# Antibody mutations at an interface with ketopantoate reductase

The target is ketopantoate reductase PanE/ApbA from Lactobacillales.

Target sequence: MRTLSYTVLGSGAMGLRFGLLLKEHLKAQVDFIDTWQEQVDTIQKQGDVYQSRDGKNRHLVPIDIYLPENYSGKPDVLIIFDK

Starting antibody Fv, numbered sequentially along each chain: VH: QVQLQQSGPELVRPGASVKISCKASGYTFADFPMNWVKQRPGQGLEWIGWIRASNDLIKYNEKFKGKATLTVDKSSSTAFMQLSSLTSEDSAVYFCATLLPDFTMYWGQGTTVTVSS VL: DIVMTQAAFSNPVTLGTSASISCRSSKSILNPQGEYELYWYLQRPGQSPQLLIYRASYRASGVPDRFSGSGSGTDFALRISRVEAEDVGVYYCGQDLGVPTTFGTGTKLELK

A model of the two together, with the target as the first chain:
Amino acid sequence: MRTLSYTVLGSGAMGLRFGLLLKEHLKAQVDFIDTWQEQVDTIQKQGDVYQSRDGKNRHLVPIDIYLPENYSGKPDVLIIFDK
Amino acid sequence: QVQLQQSGPELVRPGASVKISCKASGYTFADFPMNWVKQRPGQGLEWIGWIRASNDLIKYNEKFKGKATLTVDKSSSTAFMQLSSLTSEDSAVYFCATLLPDFTMYWGQGTTVTVSS
Amino acid sequence: DIVMTQAAFSNPVTLGTSASISCRSSKSILNPQGEYELYWYLQRPGQSPQLLIYRASYRASGVPDRFSGSGSGTDFALRISRVEAEDVGVYYCGQDLGVPTTFGTGTKLELK
């Protein structure tokens, strides 16, 4: 069974949380798109921190995030988080 | 067992170019940005840029655009930085560095570049 | 660019006492997740820098718990309890919100 690919529009709290769950629990390929340059630059370098509900697992997760004009992917699933 | 091994010291003339390397081992090289940092003698740290091999993304400090060119070779897990049109202001120690998922940051040992006439 | 300001020297410290090193950013470095993109590094003489604290208050892996970070807004501090001889060196703060990453000029910690 091949791993599905996802593209998430929006890197606000809900978008990042949802995409991170896909990456960490489903081992999915996830790309993010956001129009906010500073957010894109910060996350492109640092990724995001995953933390389990019990607080015992904390690690850095690399994140693939792009401005819309720099994205050319063709995902299996597109998810839209508005605002 | 993660290690970043940089190429040796360089003595170069003004106007020339130099290419220094940073060979990574012990982790999945392509998945994490490789940063380059400049330190001139007796001075602080300056971030030059980073490159991430998995998605071919590069970011530069605007100050170093046109001076530094970052590349990678995935097959050898090696990052490179080329410095062009060298002047005495480019004489420094240059580090590569990466931050891994366990929040350990690894640094190369530094490469000293000396620009002399 | 965000300017990070540190004093060049801390007062010399006695082994076993505490030290505090301050850092100020020229603007907010709060990320959209509500964490400060503030990092502390130690460079011991003749060595590469070492990450001590990430995102203002979290210790990097393998860093002793006598190192702690704090701060909010634009004012940040690194506290070293029970200073040891191996803690001698230059401490840099750095910020990593957007591009470019910038560093303070370093604060030298010396023993009496």
């Amino acid at each position: 069974m091949r791993t599905l690919s996802y593209t998430v529009l929006g890197s606000g709290a809900m978008g990042l949380r949802f995409g991170l769950l896909l990456k960490e629990h489903l081992k999915a390929q996830v790309d993010f798109i956001d129009t906010w340059q500073e957010q894109v630059d910060t996350i492109q370098k640092q990724g995001d921190v995953y933390q389990s509900r019990d607080g015992k697992n904390r690690h850095l997760v690399p994140i693939d995030i792009y401005l819309p004009e720099n994205y050319s992917g063709k995902p299996d699933v597109l998810i839209i988080f508005d605002k | 067992q993660v290690q970043l091994q940089q190429s040796g010291p360089e003595l170069v003339r003004p106007g020339a170019s130099v290419k220094i390397s940073c060979k990574a081992s012990g982790y999945t090289f392509a998945d994490f940005p490789m940063n380059w940092v400049k330190q001139r003698p007796g001075q602080g740290l300056e971030w030059i840029g980073w490159i991430r091999a998995s998605n071919d993304l590069i970011k530069y400090n605007e100050k170093f655009k046109g001076k530094a060119t970052l590349t990678v070779d995935k097959s050898s897990s090696t990052a490179f930085m080329q410095l062009s049109s060298l002047t005495s202001e480019d004489s420094a120690v240059y580090f590569c560095a990466t931050l891994l998922p366990d929040f350990t940051m690894y640094w190369g040992q530094g490469t000293t570049v000396t620009v002399s006439s | 660019d965000i300017v990070m300001t540190q004093a060049a020297f801390s007062n010399p410290v006695t082994l076993g006492t505490s030290a505090s090193i301050s850092c100020r950013s020229s603007k907010s470095i709060l990320n959209p997740q509500g964490e400060y993109e503030l990092y502390w590094y130690l460079q011991r003489p003749g060595q590469s820098p070492q990450l001590l604290i990430y995102r203002a208050s979290y210790r990097a892996s393998g860093v002793p718990d006598r190192f702690s970070g704090s701060g909010s807004g634009t004012d940040f501090a690194l506290r070293i309890s029970r200073v040891e001889a191996e803690d001698v060196g230059v401490y840099y703060c750095g910020q990593d919100l957007g591009v470019p990453t910038t560093f303070g000029t370093g604060t030298k910690l010396e023993l009496k």

All structures and binding effects described here are computed, and none is measured.

## Light-chain CDR3 at target Lys45

Light-chain D96E is expected to give a stronger binder than the starting design. Like aspartate, Glu96 lies against target Lys45 and Gln46 and forms a salt bridge with the lysine. Several hydrogen bonds to Gln46 disappear, but light-chain Gln33 gains contacts with target Leu16 and Gln39, and light-chain Glu37 with target Thr42. The longer side chain may preserve the charge pair while letting CDR1 settle closer. This design becomes the running best.

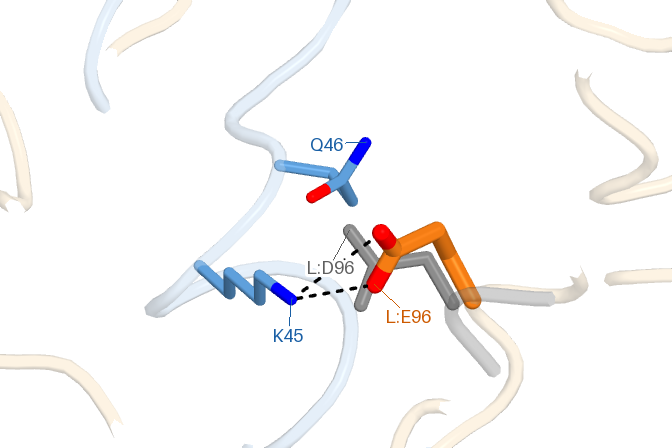
Light-chain D96E beside target Lys45 and Gln46, with the old side chain gray, the new one orange and target residues blue. These views use one predicted model apiece and draw its polar contacts as dashes; the text counts only contacts that most of the models share.

## Heavy-chain loops along target residues 58 to 64

With heavy-chain P33F/L57A/L100I/F103Y, a much weaker binder than the running best is expected. In the running best, Pro33 meets target Lys45, Leu57 meets target Gln44, and Phe103 covers target Val49, Arg58, His59 and Leu60, while Leu100 is peripheral. The mutant cannot be placed reliably on the target, so the cause is unresolved.

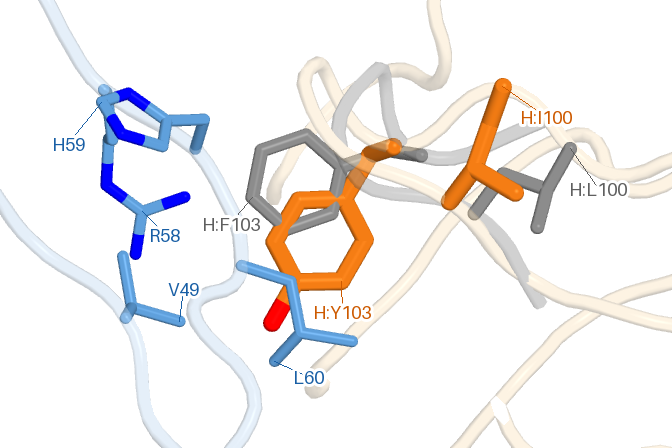
Heavy-chain F103Y and L100I with target Val49, Arg58, His59 and Leu60.

Heavy-chain F32L/L99V/F103Y with light-chain Y54L is also expected to bind far more weakly. The smaller Leu32 and Val99 only graze target Pro62 and Leu60, respectively. Tyr103 hydrogen-bonds to target Arg58 but loses Val49, and light-chain Leu54 cannot keep the tyrosine's bond to Arg58. Poorer nonpolar coverage is a plausible explanation.

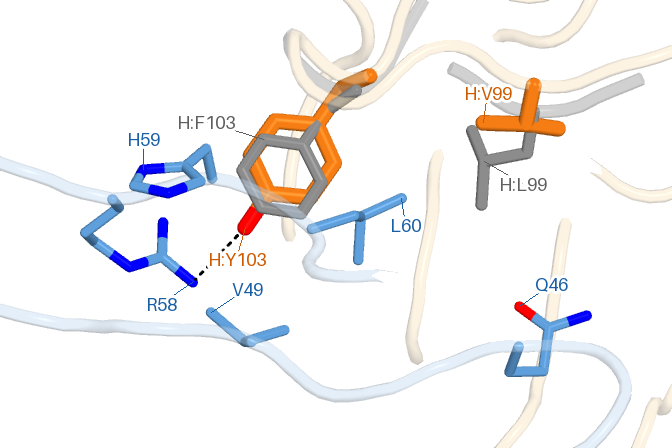
Heavy-chain F103Y and L99V with target Gln46, Val49, Arg58, His59 and Leu60.

A weaker binder is expected from heavy-chain R52S/L100F. Serine gives up the salt bridge from Arg52 to target Asp64 and the hydrogen bond to the target Ile63 backbone, and Phe100 remains peripheral. The lost charge pair may outweigh the extra contacts that heavy-chain Phe32 makes.

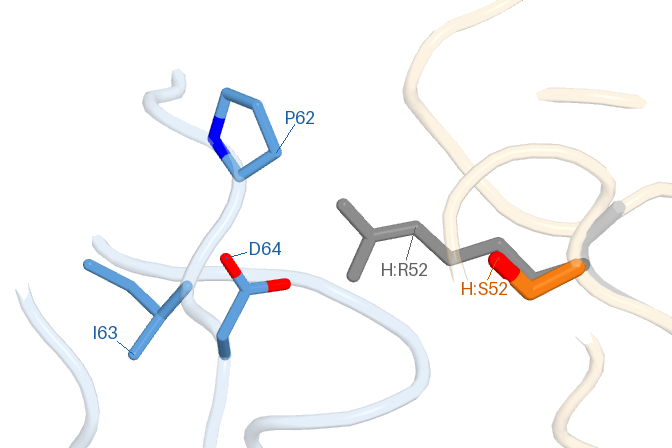
Heavy-chain R52S with target Pro62, Ile63 and Asp64.

## Light-chain loops and the target helix

Light-chain E96D/G98R is expected to be a much weaker binder. Arg98 forms a salt bridge with target Glu38, but the backbone hydrogen bond from Gly98 to target Thr42 is lost. Asp96 still pairs with target Lys45, while the CDR1 contacts that came with Glu96 vanish. Reverting position 96 probably contributes, and arginine may fit poorly in place of glycine.

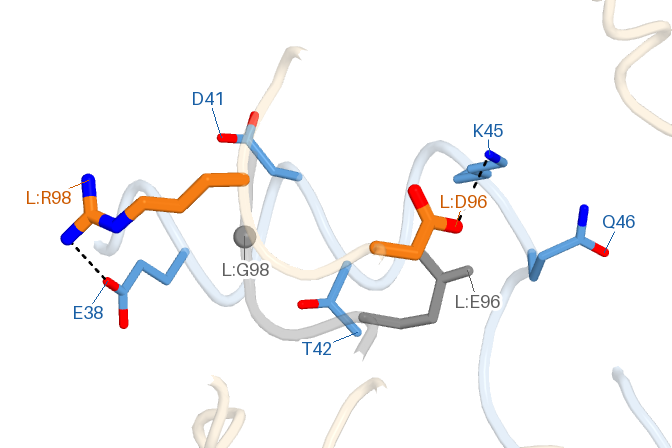
Light-chain E96D and G98R with target Glu38, Asp41, Thr42, Lys45 and Gln46.

For heavy-chain F32Y/P33A with light-chain Q33Y/E96D, the expectation is again a far weaker binder. The two heavy-chain positions keep their partners, target Pro62 and Lys45. Light-chain Tyr33 stays against target Leu16 and hydrogen-bonds to Asp48 instead of Gln39. Hydrogen bonds to target Gln46 return, so lost bonding does not explain the drop.

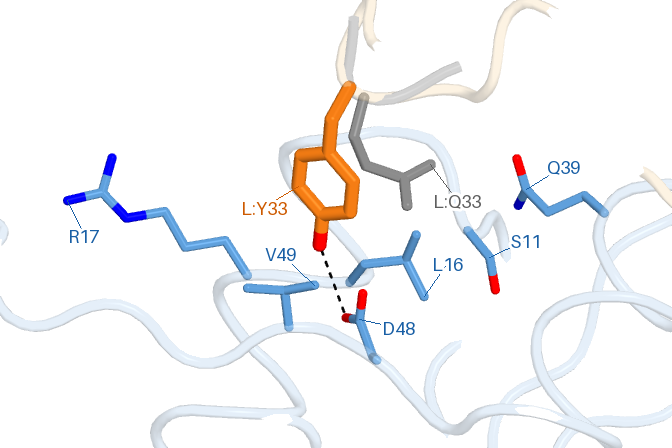
Light-chain Q33Y with target Ser11, Leu16, Arg17, Gln39, Asp48 and Val49.

Light-chain Y54L/L97I is expected to bind about as well as the running best. Ile97 touches target Glu38 as leucine does, while framework position 54 loses its hydrogen bond to target Arg58. That bond appears dispensable, at least in this pairing. Neither mutation is kept.

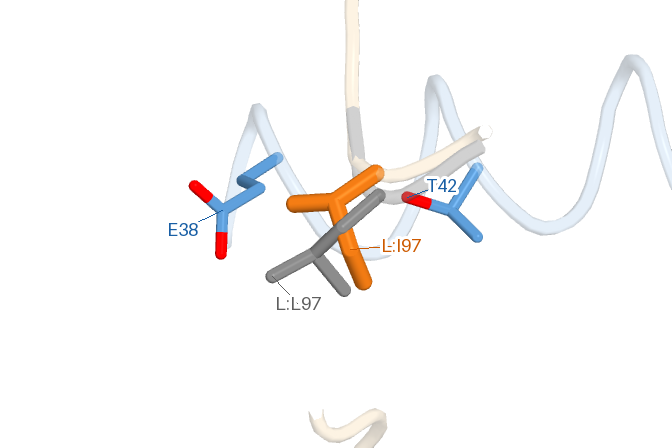
Light-chain L97I with target Glu38 and Thr42.

## Heavy-chain CDR2 and neighboring loops

Heavy-chain L57Y/P101I is expected to yield a much weaker binder. Tyr57 extends beyond target Gln44 to touch Val40 and hydrogen-bond with Gln37 and Asp41. Ile101 keeps the backbone bond to target Leu60 and also rests against that residue. However, heavy-chain Asn35 loses its bond to target Lys45, and light-chain CDR1 loses contacts with target Gln39 and Thr42. The local gains may come at the cost of fit elsewhere.

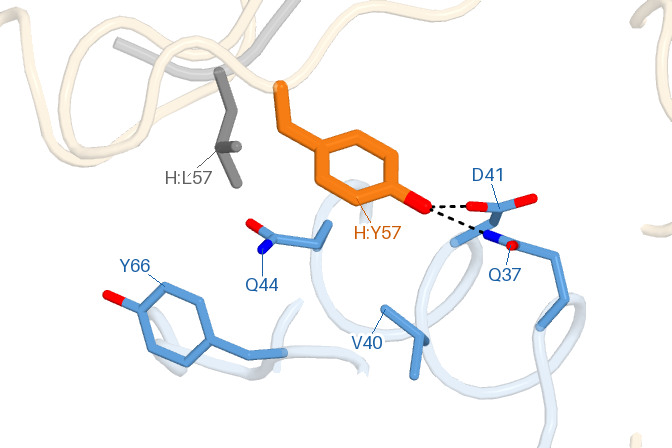
Heavy-chain L57Y with target Gln37, Val40, Asp41, Gln44 and Tyr66.

Combining heavy-chain N35S/R52H/L99I with light-chain G98H gives a design expected to bind far more weakly. The original residues engage target Lys45, Asp64, Leu60 and Thr42, respectively. With all four altered, no dependable binding arrangement emerges, and their effects cannot be separated.

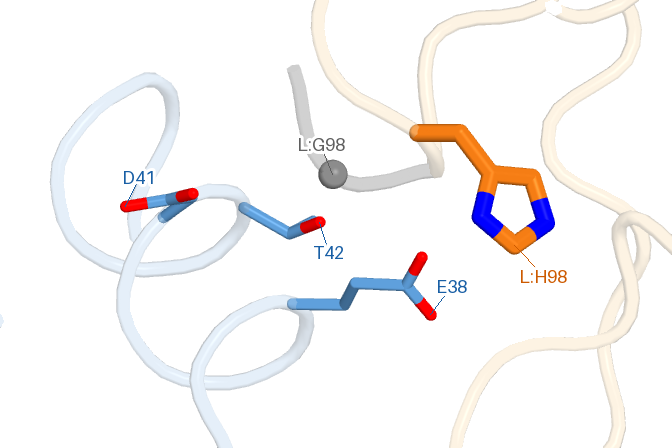
Light-chain G98H with target Glu38, Asp41 and Thr42.

Heavy-chain R52K leaves expected binding essentially unchanged. Lysine retains the salt bridge to target Asp64 but not the hydrogen bond to the Ile63 backbone, suggesting that a long, positively charged side chain is what matters here. The running best keeps Arg52.

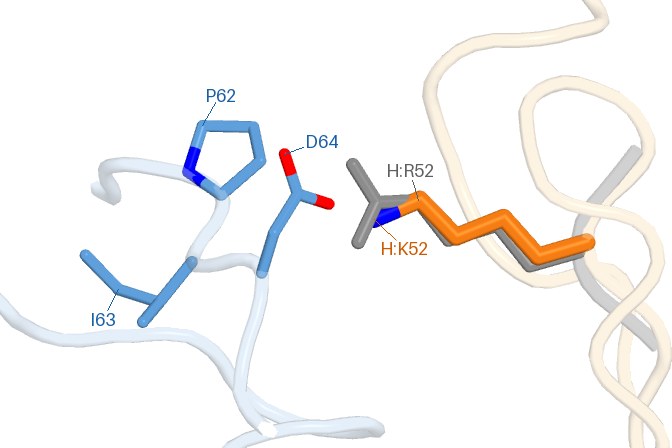
Heavy-chain R52K with target Pro62, Ile63 and Asp64.

A much weaker binder is expected when heavy-chain N35Y/L99V/P101L accompanies light-chain Q33K. These mutations alter residues that meet target Lys45, Leu60, Leu16 and Gln39. Tyrosine might crowd the site where Asn35 bonds to Lys45, but the modelled complex is too uncertain to tell.

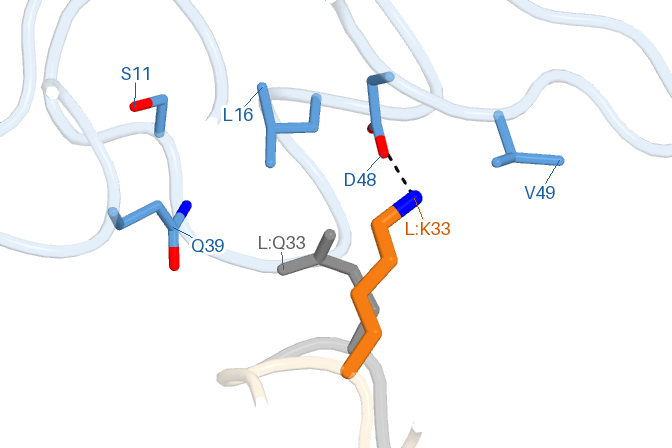
Light-chain Q33K with target Ser11, Leu16, Gln39, Asp48 and Val49.

Heavy-chain R52I/L100I is expected to be a far weaker binder. Its position on the target is uncertain, but isoleucine cannot replace the salt bridge from Arg52 to target Asp64. This fits a need for positive charge, although the change at peripheral Leu100 may also contribute.

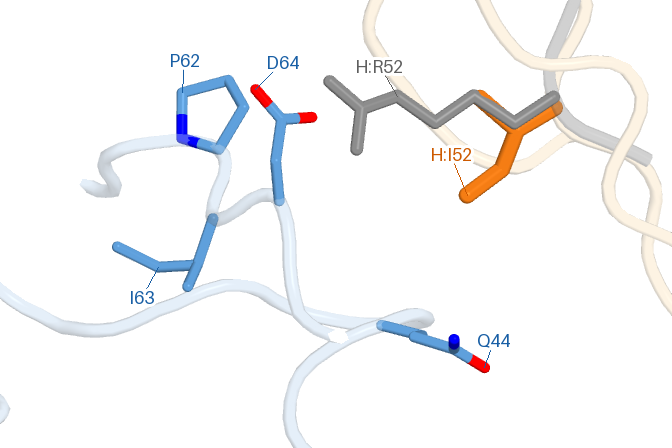
Heavy-chain R52I with target Gln44, Pro62, Ile63 and Asp64.

## The surface around target Leu60 and Pro62

Heavy-chain F32Y with light-chain V99L is expected to make a stronger binder. Tyr32 stays against target Pro62 and light-chain Leu99 against target Asp41, while heavy-chain Lys59 loses its salt bridge to Asp41. The slightly larger side chains may fit more snugly, but the contacts do not explain the gain. Both mutations enter the running best.

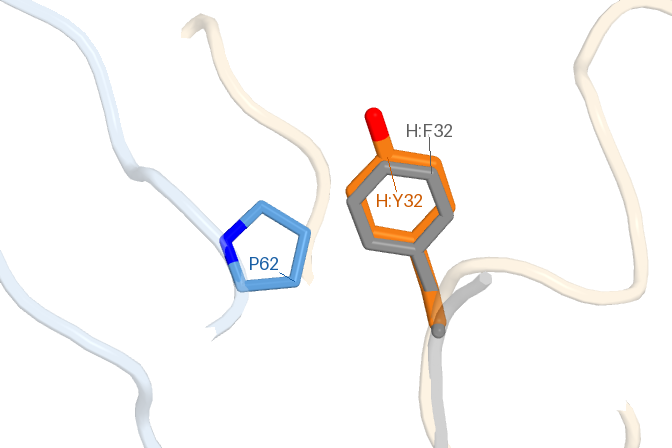
Heavy-chain F32Y with target Pro62.

With heavy-chain L99E and light-chain L99F, a much weaker binder is expected. The first puts a charge where leucine meets nonpolar target Leu60, and the second adds bulk beside target Asp41. Either could be disruptive, and there is no trustworthy model of the complex to distinguish them.

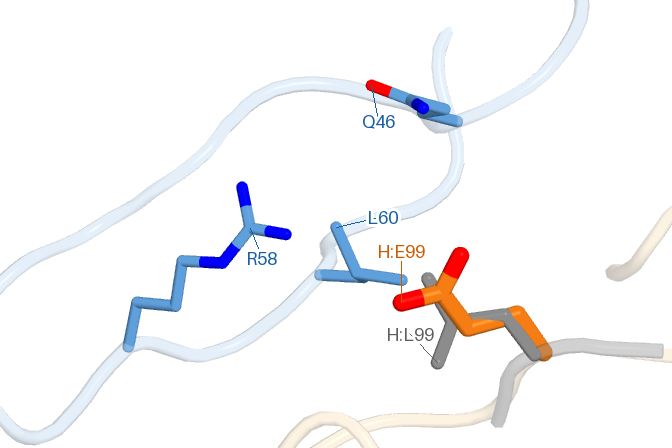
Heavy-chain L99E with target Gln46, Arg58 and Leu60.

Heavy-chain D31E/N55I/P101F/F103L is expected to be a stronger binder. Phe101 preserves the backbone hydrogen bond to target Leu60 and adds contact with His59, while Leu103 covers the same target residues as phenylalanine. Positions 31 and 55 remain marginal. Heavy-chain Tyr32 now also reaches target Leu60 and heavy-chain Trp47 meets target Lys45, although light-chain Thr101 loses its bond to that lysine. Closer nonpolar packing may underlie the gain, but no single mutation can be credited. All four are carried forward.

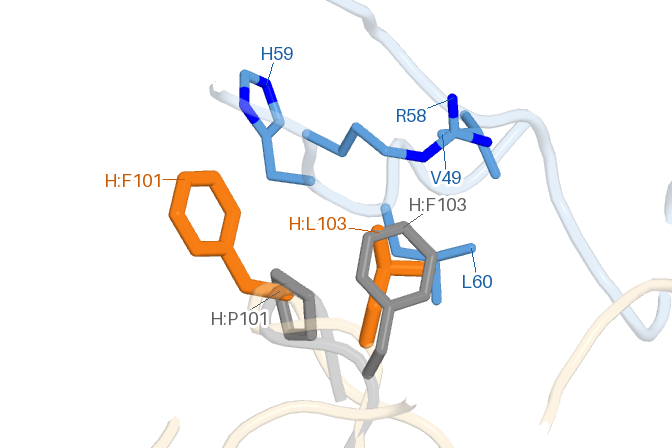
Heavy-chain F103L and P101F with target Val49, Arg58, His59 and Leu60.

Heavy-chain Y32I/L99F/L103W with light-chain E37L is expected to bind far more weakly than the running best. Ile32 loses target Leu60 and Pro62, and light-chain Leu37 only brushes target Thr42. Heavy-chain Phe99 and Trp103 keep their partners, and Trp103 adds a hydrogen bond to the target Arg58 backbone. Their bulk may nonetheless shift the fit, since heavy-chain Phe101 moves off target His59 and heavy-chain Trp47 leaves target Lys45.

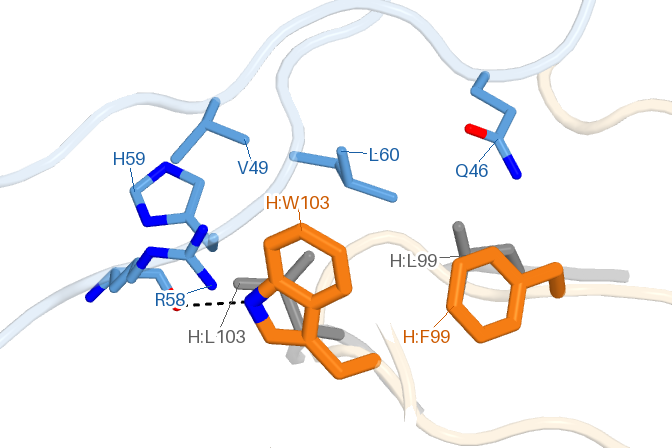
Heavy-chain L103W and L99F with target Gln46, Val49, Arg58, His59 and Leu60.

## The interface as a whole

The best design overall carries heavy-chain D31E/F32Y/N55I/P101F/F103L and light-chain D96E/V99L. It is expected to be a much stronger binder than the starting antibody, and its interface is modelled with confidence.

Final sequence: VH: QVQLQQSGPELVRPGASVKISCKASGYTFAEYPMNWVKQRPGQGLEWIGWIRASIDLIKYNEKFKGKATLTVDKSSSTAFMQLSSLTSEDSAVYFCATLLFDLTMYWGQGTTVTVSS VL: DIVMTQAAFSNPVTLGTSASISCRSSKSILNPQGEYELYWYLQRPGQSPQLLIYRASYRASGVPDRFSGSGSGTDFALRISRVEAEDVGVYYCGQELGLPTTFGTGTKLELK

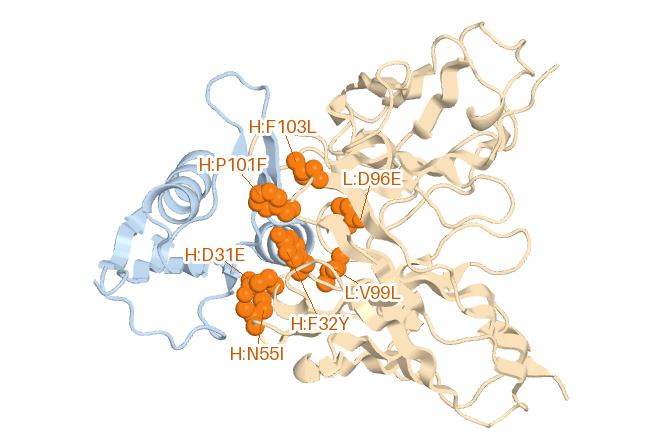
The final complex, with the target pale blue, the antibody pale orange and side chains that differ from the start as orange spheres.

The predictions favor two charge pairs. Target Lys45 is best served by glutamate at light-chain 96, in a site that also includes heavy-chain Pro33, Asn35, Trp47 and Trp50. Target Asp64 calls for arginine or lysine at heavy-chain 52.

Across target Val49, His59, Leu60 and Pro62, the predictions favor closely fitted, largely nonpolar side chains: an aromatic ring at heavy-chain 32, leucine at 99, and Phe101 together with Leu103, with the backbone bond to Leu60 intact. Along the target helix, they favor light-chain Gln33 at Gln39, Gly98 at Thr42 and Leu99 at Asp41.

The predictions argue against removing the charge at heavy-chain 52 or replacing heavy-chain Leu99, heavy-chain Asn35 or light-chain Gly98, although all of these changes occur only alongside other mutations. They also caution against adding bulk merely to gain a hydrogen bond or salt bridge, since several designs that do so lose contacts elsewhere and are expected to be much weaker binders.